Tuning a helical minibinder against a thioesterase domain

The target is a thioesterase domain-containing protein from Chloroflexota, and the sequence used here may be just one domain of it. The site includes helical residues K11, Q15, E18, R19 and G27 to L29, a strand from Q32 to I34, and loop residues such as D22, G30, H48 and T49. All structures and binding effects described here are predicted, and none has been measured.

Target sequence: MDKWPADLDPKALAQWVERHFDGTLMGLLGMQVIEVSKERAVVELPFHTGITTPSGHVHAGAMVSLADTSATFAAMAVSEPAVPLEEMPVAVSISSQIVGNVQEGTLRSESTVTHPGRTLMAVTTRITADGGKLLALVNSSHYIRPHSGIKEPT

Starting binder, 92 residues: SLVEIARVKIAQLQQQVKKLKEAEKKGASAEELEAIREALRQLVADAKQFLKQYGNIVEDEELVDATTELRHMRNHAQHAVMDSEAKARAAQ

Backbone model:
């Protein structure tokens, strides 16, 4: 549970990540990790009434949560070296443009690191519906915590 | 085997969700729908217990695949019960 297993293939890494979702927001909402690799992270969220507003449409916050999840894992996969889960990149900025919605099917969130900085990573995420309809564009920045024997302040 | 047990649980959950959706489409009574929901809740609880005990075994790739699928089906079934309850409230 502790360390990101950087040597797993993308499917095995996705399964490893998802095993940590029980008891978290991601598990409560039912997110499914499809792929985690240096090229991208893909997380899916099957529609259910628990992610909706009273209108029956997906809550914008559910889309932001989904994008943050896939973006964080995209940043983790690009990071070197492997780090413990508690040292995962932390989102410091999330900007979303919600341009569509659904009342059925599955939301697919695909995140790609657009700038793999040593301290700050920029990530772009597209959320699509079944059939490829665009629902959201999300840009986020993730802080990469210093890792190694560097003495931390007390 | 644990893989076979997981596959049986997946199939049971799938069948019970299908039964719930078919009963709703046919306009089954509130009593019948609640009985189907309760049976589904028990299958969800059973899957949760299995996953608590065996869901973190990583040495067997086939078991990892099966428990991943069981997690997905457990979540789907739990949400199907919630959706069914919401439909019942809206029909009042």
């Amino acid at each position: 549970m502790d360390k990101w297993p950087a040597d797993l293939d993308p499917k095995a890494l996705a399964q490893w990540v998802e095993r940590h979702f029980d008891g978290t927001l991601m598990g409560l909402l039912g997110m499914q990790v499809i792929e985690v690799s240096k090229e991208r992270a893909v997380v899916e969220l099957p529609f259910h009434t628990g992610i909706t507003t009273p209108s029956g449409h997906v809550h914008a916050g559910a889309m932001v949560s989904l994008a943050d999840t896939s973006a964080t894992f995209a940043a983790m996969a690009v990071s070197e070296p492997a780090v413990p889960l508690e040292e995962m990149p932390v989102a410091v900025s999330i900007s979303s443009q919600i341009v569509g919605n659904v009342q059925e099917g599955t939301l697919r969130s695909e995140s790609t690191v657009t700038h793999p900085g040593r301290t700050l990573m920029a990530v772009t995420t597209r959320i699509t519906a079944d059939g490829g309809k665009l629902l959201a564009l999300v840009n986020s920045s993730h802080y990469i915590r210093p890792h190694s024997g560097i003495k931390e302040p007390t | 085997s644990l893989v076979e047990i997981a596959r049986v649980k997946i199939a049971q959950l799938q069948q019970q969700v299908k039964k719930l959706k078919e009963a709703e489409k046919k306009g089954a009574s509130a009593e019948e729908l609640e009985a189907i929901r309760e049976a589904l809740r028990q299958l969800v609880a059973d899957a949760k217990q299995f996953l608590k005990q065996y869901g973190n075994i990583v040495e067997d790739e086939e078991l990892v695949d099966a428990t991943t699928e069981l997690r997905h089906m457990r979540n789907h079934a739990q949400h199907a019960v919630m959706d069914s309850e919401a439909k019942a409230r809206a029909a009042q």

The binder meets the target with its third helix. V64 and D65 contact the target's Q15, R71 and R74 pair with its D22, and H72 reaches its E18 and Q32. Farther along, H79 and D83 meet the target's H48 and T49. Mutations are always in the binder, and each variant is built on and compared with the template, meaning the best design so far.

The first variant combines R71H and H79L. R71 lies against the target's R19 and forms a salt bridge with D22, while H79 rests on H48. The pair scores far below the template, and the calculation cannot place the binder reliably. Histidine is shorter than arginine and mostly uncharged, so a lost salt bridge is plausible, but the leucine could also contribute.

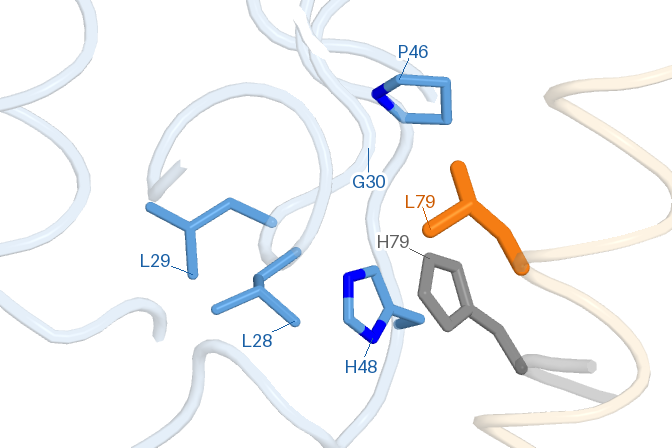
H79L beside target residues L28, L29, G30, P46 and H48, with the old side chain in gray, the new one in orange and the target in blue. Only one of the repeated predictions is pictured each time, with dashes for its possible hydrogen bonds; only those that persist from model to model count as bonds in the text.

Next come N56G and V64Y. N56, in a binder loop, grazes the target's R19, and V64 sits against Q15. This variant is strongly disfavored by the calculation, and its binding position is uncertain. Tyrosine may be too bulky for the valine's spot, or glycine may loosen the loop.

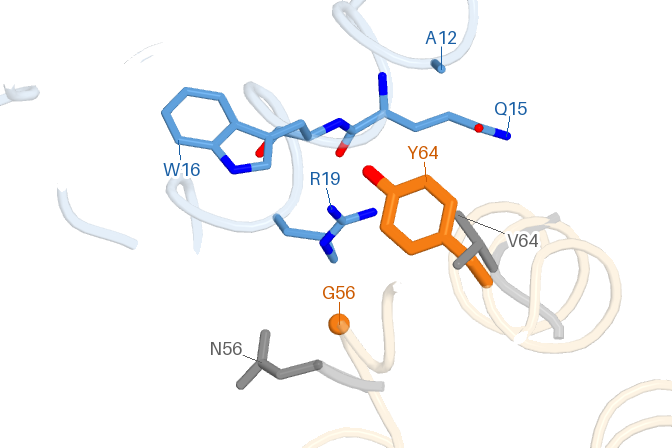
V64Y and N56G, laid onto the earlier design's pose, with target residues A12, Q15, W16 and R19.

A86V changes a residue late in the third helix that has no lasting contact with the target. It is predicted to be beneficial and joins the template. The valine just reaches the target's T49, while the binder's R71 stops resting against R19. A little more nonpolar surface at the edge may help, though so faint a contact is a thin explanation.

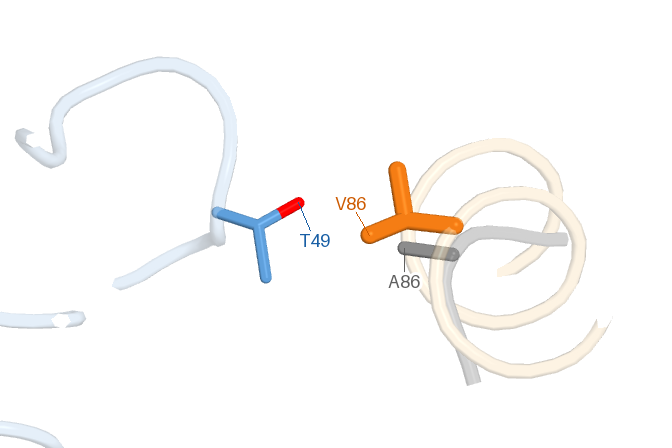
A86V next to the target's T49.

D65N is paired with N75T. In the template, D65 forms a salt bridge with the target's K11 and a hydrogen bond with Q15, and N75 brushes G27 and G30. The variant comes out far behind in the prediction. N65 keeps the hydrogen bond but has no charge to offer K11, and T75 makes the same light contacts as before. The missing salt bridge is the likelier cause, although the two mutations are not separated.

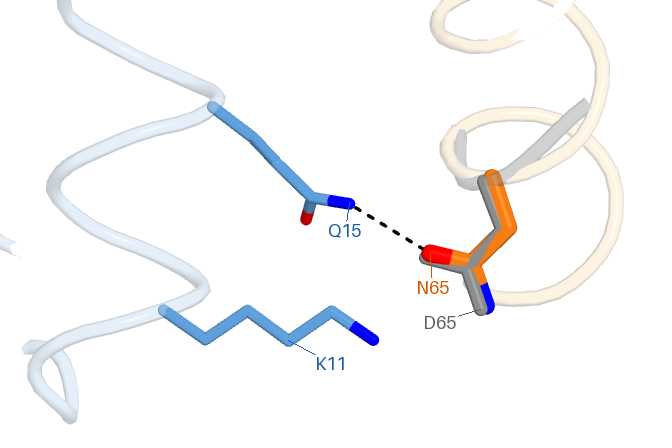
D65N with the target's K11 and Q15.

V58E and H79F act at opposite ends of the interface. The loop residue V58 only skims the target's R19, while H79 leans on H48 and hydrogen-bonds to the backbone of L28. Together they score above the template, and both are kept. E58 now lies along R19 and forms a salt bridge with it. F79 gives up the hydrogen bond but covers L29, G30 and H48. An acid suits an arginine, and a nonpolar ring suits this leucine and glycine surface, so either or both could account for the gain.

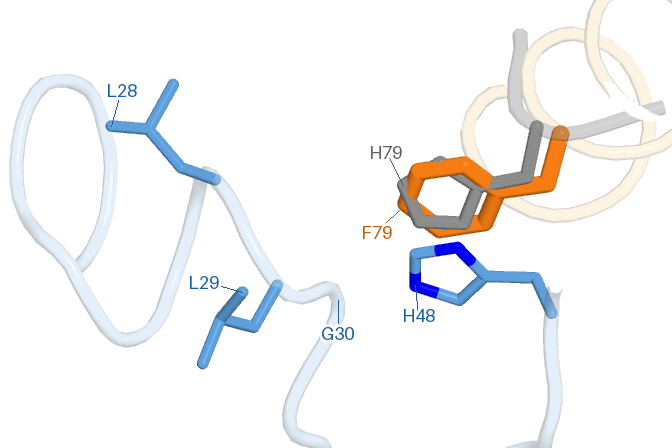
H79F among target residues L28, L29, G30 and H48.

The next variant carries V64A and D83N. V64 contacts the target's Q15, and D83 nestles against T49, hydrogen-bonding to both its side chain and its backbone. The combination is predicted to be highly damaging, with no dependable placement of the binder. Alanine offers Q15 less surface, and neutral asparagine is generally a weaker hydrogen-bond acceptor than aspartate. Either loss could matter.

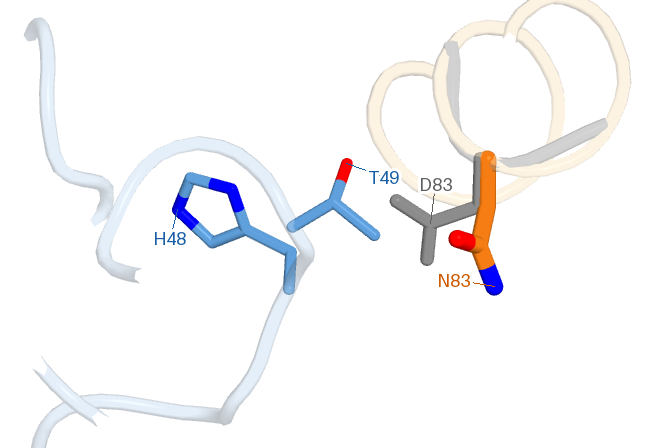
D83N, laid onto the earlier design's pose, with the target's H48 and T49.

H72R and M73A change two neighbors. H72 hydrogen-bonds to the target's E18 and lies against Q32, whereas M73 has no consistent partner on the target. This pair is favored by the calculation and carried forward. R72 forms a salt bridge with E18, keeps the Q32 contact and adds a hydrogen bond to the backbone of V33. A long, charged side chain that can bridge the target's helix and strand is the natural explanation, though A73, still away from the target, may play a part.

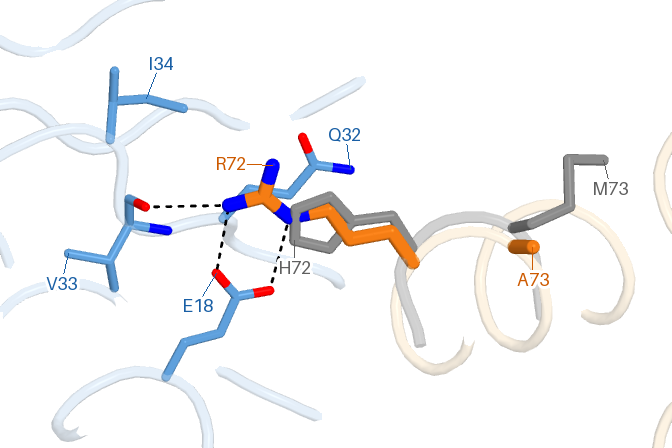
H72R and M73A with target residues E18, Q32, V33 and I34.

K48Q alters a residue in the binder's second helix that makes no regular target contact. The change is predicted to be neutral, so the template stays as it is. The glutamine also finds no partner, which probably explains the indifference. The binder's M82 loses its contact with the target's H48 at no evident cost.

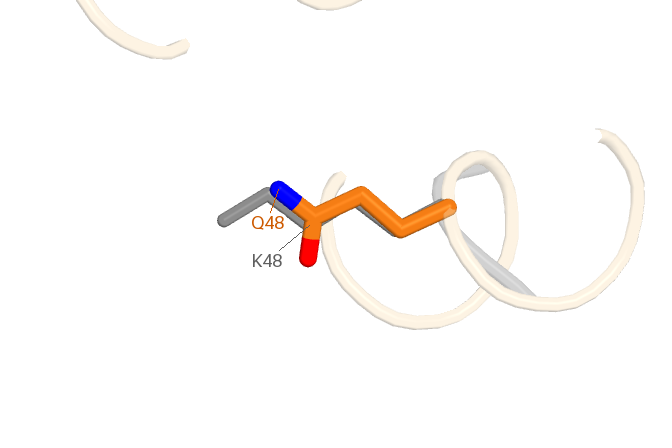
K48Q, with no target residue close enough to be drawn.

A77G and A90R replace two alanines in the third helix, neither in steady contact with the target. The variant comes out ahead in the prediction and becomes the template. R90 lightly touches the target's P54, G77 remains out of contact, and the binder's D83 now also rests against H48. The end of the helix may be settling more closely, but these small changes do not clearly explain the gain, especially as glycine usually destabilizes helices.

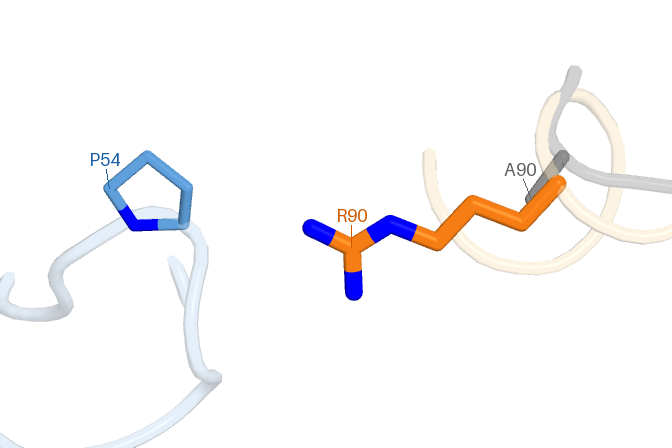
A90R near the target's P54.

R72D reverses the charge of the residue that engages the target's E18, Q32 and V33. It is predicted to be severely deleterious. The aspartate still touches Q32, but the salt bridge and backbone hydrogen bond are gone, and its negative charge sits close to that of E18. A new contact between the binder's T68 and the target's Q15 does not compensate. As a lone mutation, this is good evidence that the position matters, probably through both lost bonds and repulsion.

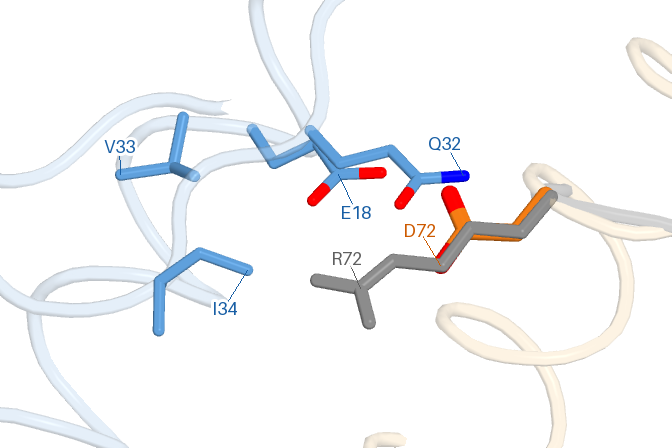
R72D with target residues E18, Q32, V33 and I34.

H76D comes with G77A, which restores the original alanine. Neither H76 nor G77 holds a contact with the target. The result scores well below the template, by a large margin. The new residues make no steady contacts either, but the interface shifts. The binder's E58 and R71 no longer lie against R19, R72 slips off Q32, and E58 approaches the like-charged D2 of the target. Meanwhile the binder's T68 gains contact with E18, and its V86 with T49. The effect seems indirect, and the contacts do not reveal which mutation causes it.

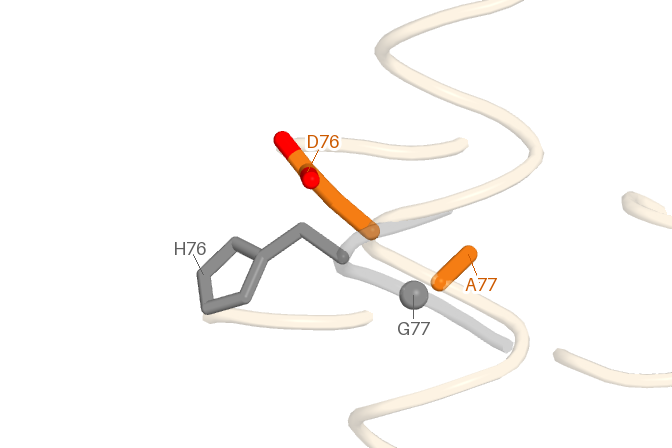
H76D and G77A, with no target residue close enough to be drawn.

D65E and R72N alter two charged residues. D65 binds the target's K11 and Q15, and R72 spans E18, Q32 and V33. The calculation heavily disfavors this variant. E65 retains only a glancing contact with Q15, N72 keeps only Q32, and the binder's E58 again nears the target's D2. Two salt bridges and two hydrogen bonds disappear together, which likely accounts for the drop.

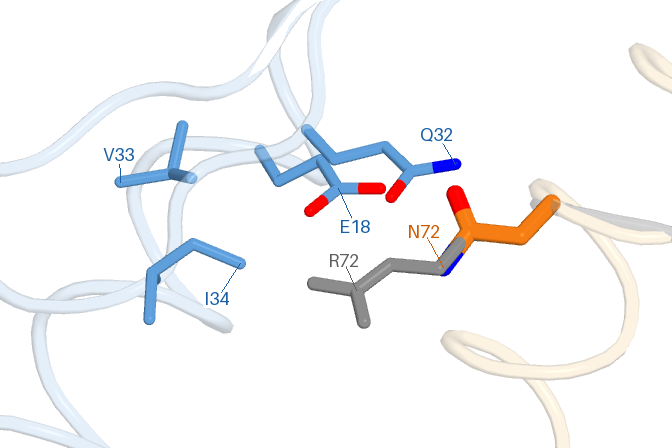
R72N with target residues E18, Q32, V33 and I34.

Another variant joins D65E to D83N. Besides the bonds from D65 to the target's K11 and Q15, this involves D83, which rests on H48 and T49 and hydrogen-bonds to the latter. It finishes far behind in the prediction. Here E65 keeps the K11 salt bridge but misses the Q15 hydrogen bond, while N83 keeps its hydrogen bonds but fits less closely against H48 and T49. Both mutations look conservative, so exact length at 65, charge at 83, or both appear to matter.

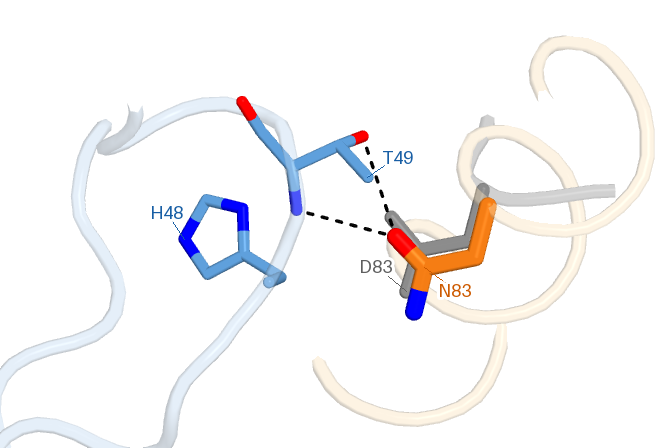
D83N with the target's H48 and T49.

R71K swaps one positive residue for another. In the current template, R71 lies against the target's R19 and pairs with D22. The lysine scores below the template. It makes only slight contact with R19 and forms no salt bridge with D22. Charge alone seems insufficient, perhaps because arginine's reach and broad, flat tip let it serve both partners.

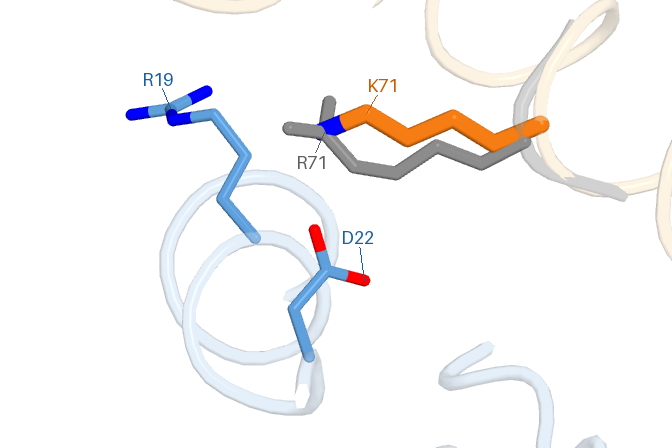
R71K with the target's R19 and D22.

T68H is combined with R72K. T68 brushes the target's Q15 and E18, and R72 has its three partners, E18, Q32 and V33. The pair is predicted to be very damaging. H68 settles against Q15, but the binder's V64 loses its own contact there, and E58 no longer lies along R19. K72 merely grazes Q32. Lysine may be unable to reproduce arginine's bonds, or the larger histidine may push the helix out of place.

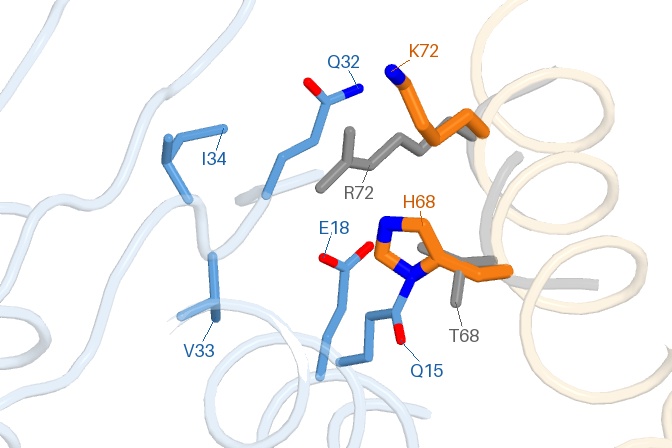
R72K and T68H with target residues Q15, E18, Q32, V33 and I34.

N56Q lengthens the loop residue that skims the target's R19. It is predicted to be tolerated, scoring about level with the template, and is not adopted. Glutamine makes the same marginal contact, suggesting that either amide will do here.

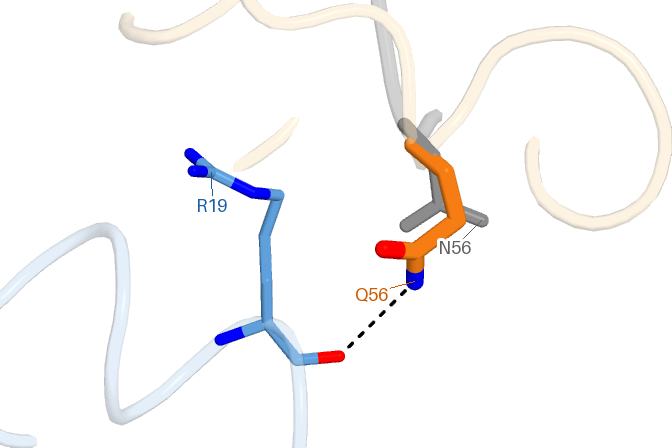
N56Q near the target's R19.

V64S and R72L replace the valine against the target's Q15 and the arginine that reaches E18, Q32 and V33. The variant scores far below the template, and no trustworthy binding arrangement emerges. Leucine can make neither of the arginine's polar bonds, and serine has less nonpolar surface than valine, so both may contribute.

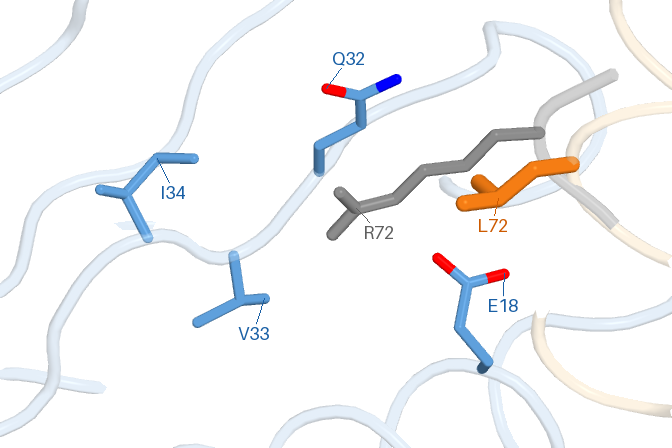
R72L with target residues E18, Q32, V33 and I34.

The best design overall carries V58E, H72R, M73A, A77G, H79F, A86V and A90R. It comes out far ahead of the starting binder in the prediction, and its interface is modelled with confidence.

Final binder: SLVEIARVKIAQLQQQVKKLKEAEKKGASAEELEAIREALRQLVADAKQFLKQYGNIEEDEELVDATTELRRARNHGQFAVMDSEVKARRAQ

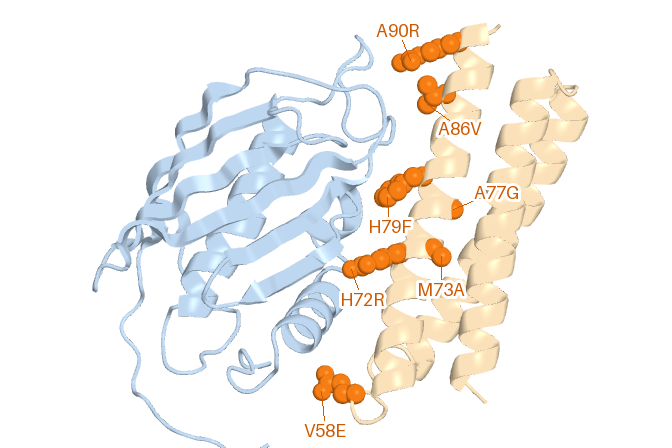
The final complex, with the target in pale blue, the binder in pale orange and side chains that differ from the start as orange spheres.

Against this target, the predictions favor a helix whose charges complement the site. Binder arginines at 71 and 74 pair with the target's D22, and one at 72 links E18 to the strand at Q32 and V33. Glutamate at 58 meets the target's R19, and aspartate at 65 holds both K11 and Q15. Valine at 64 lies against Q15. Toward the far end, the favored design sets phenylalanine at 79 over the target's L29, G30 and H48, methionine at 82 against H48 and G50, and aspartate at 83 against H48 and T49.

The clearest things the predictions advise against are an acid at 72 and lysine in place of arginine at 71. Every variant that replaces V64, D65, R72 or D83 also scores far lower, though mostly with a second mutation that shares the suspicion. Binder positions 48 and 56 accept glutamine, but lack of contact is no guarantee of freedom, since changes at 76 and 77 can disturb the modelled interface without touching the target.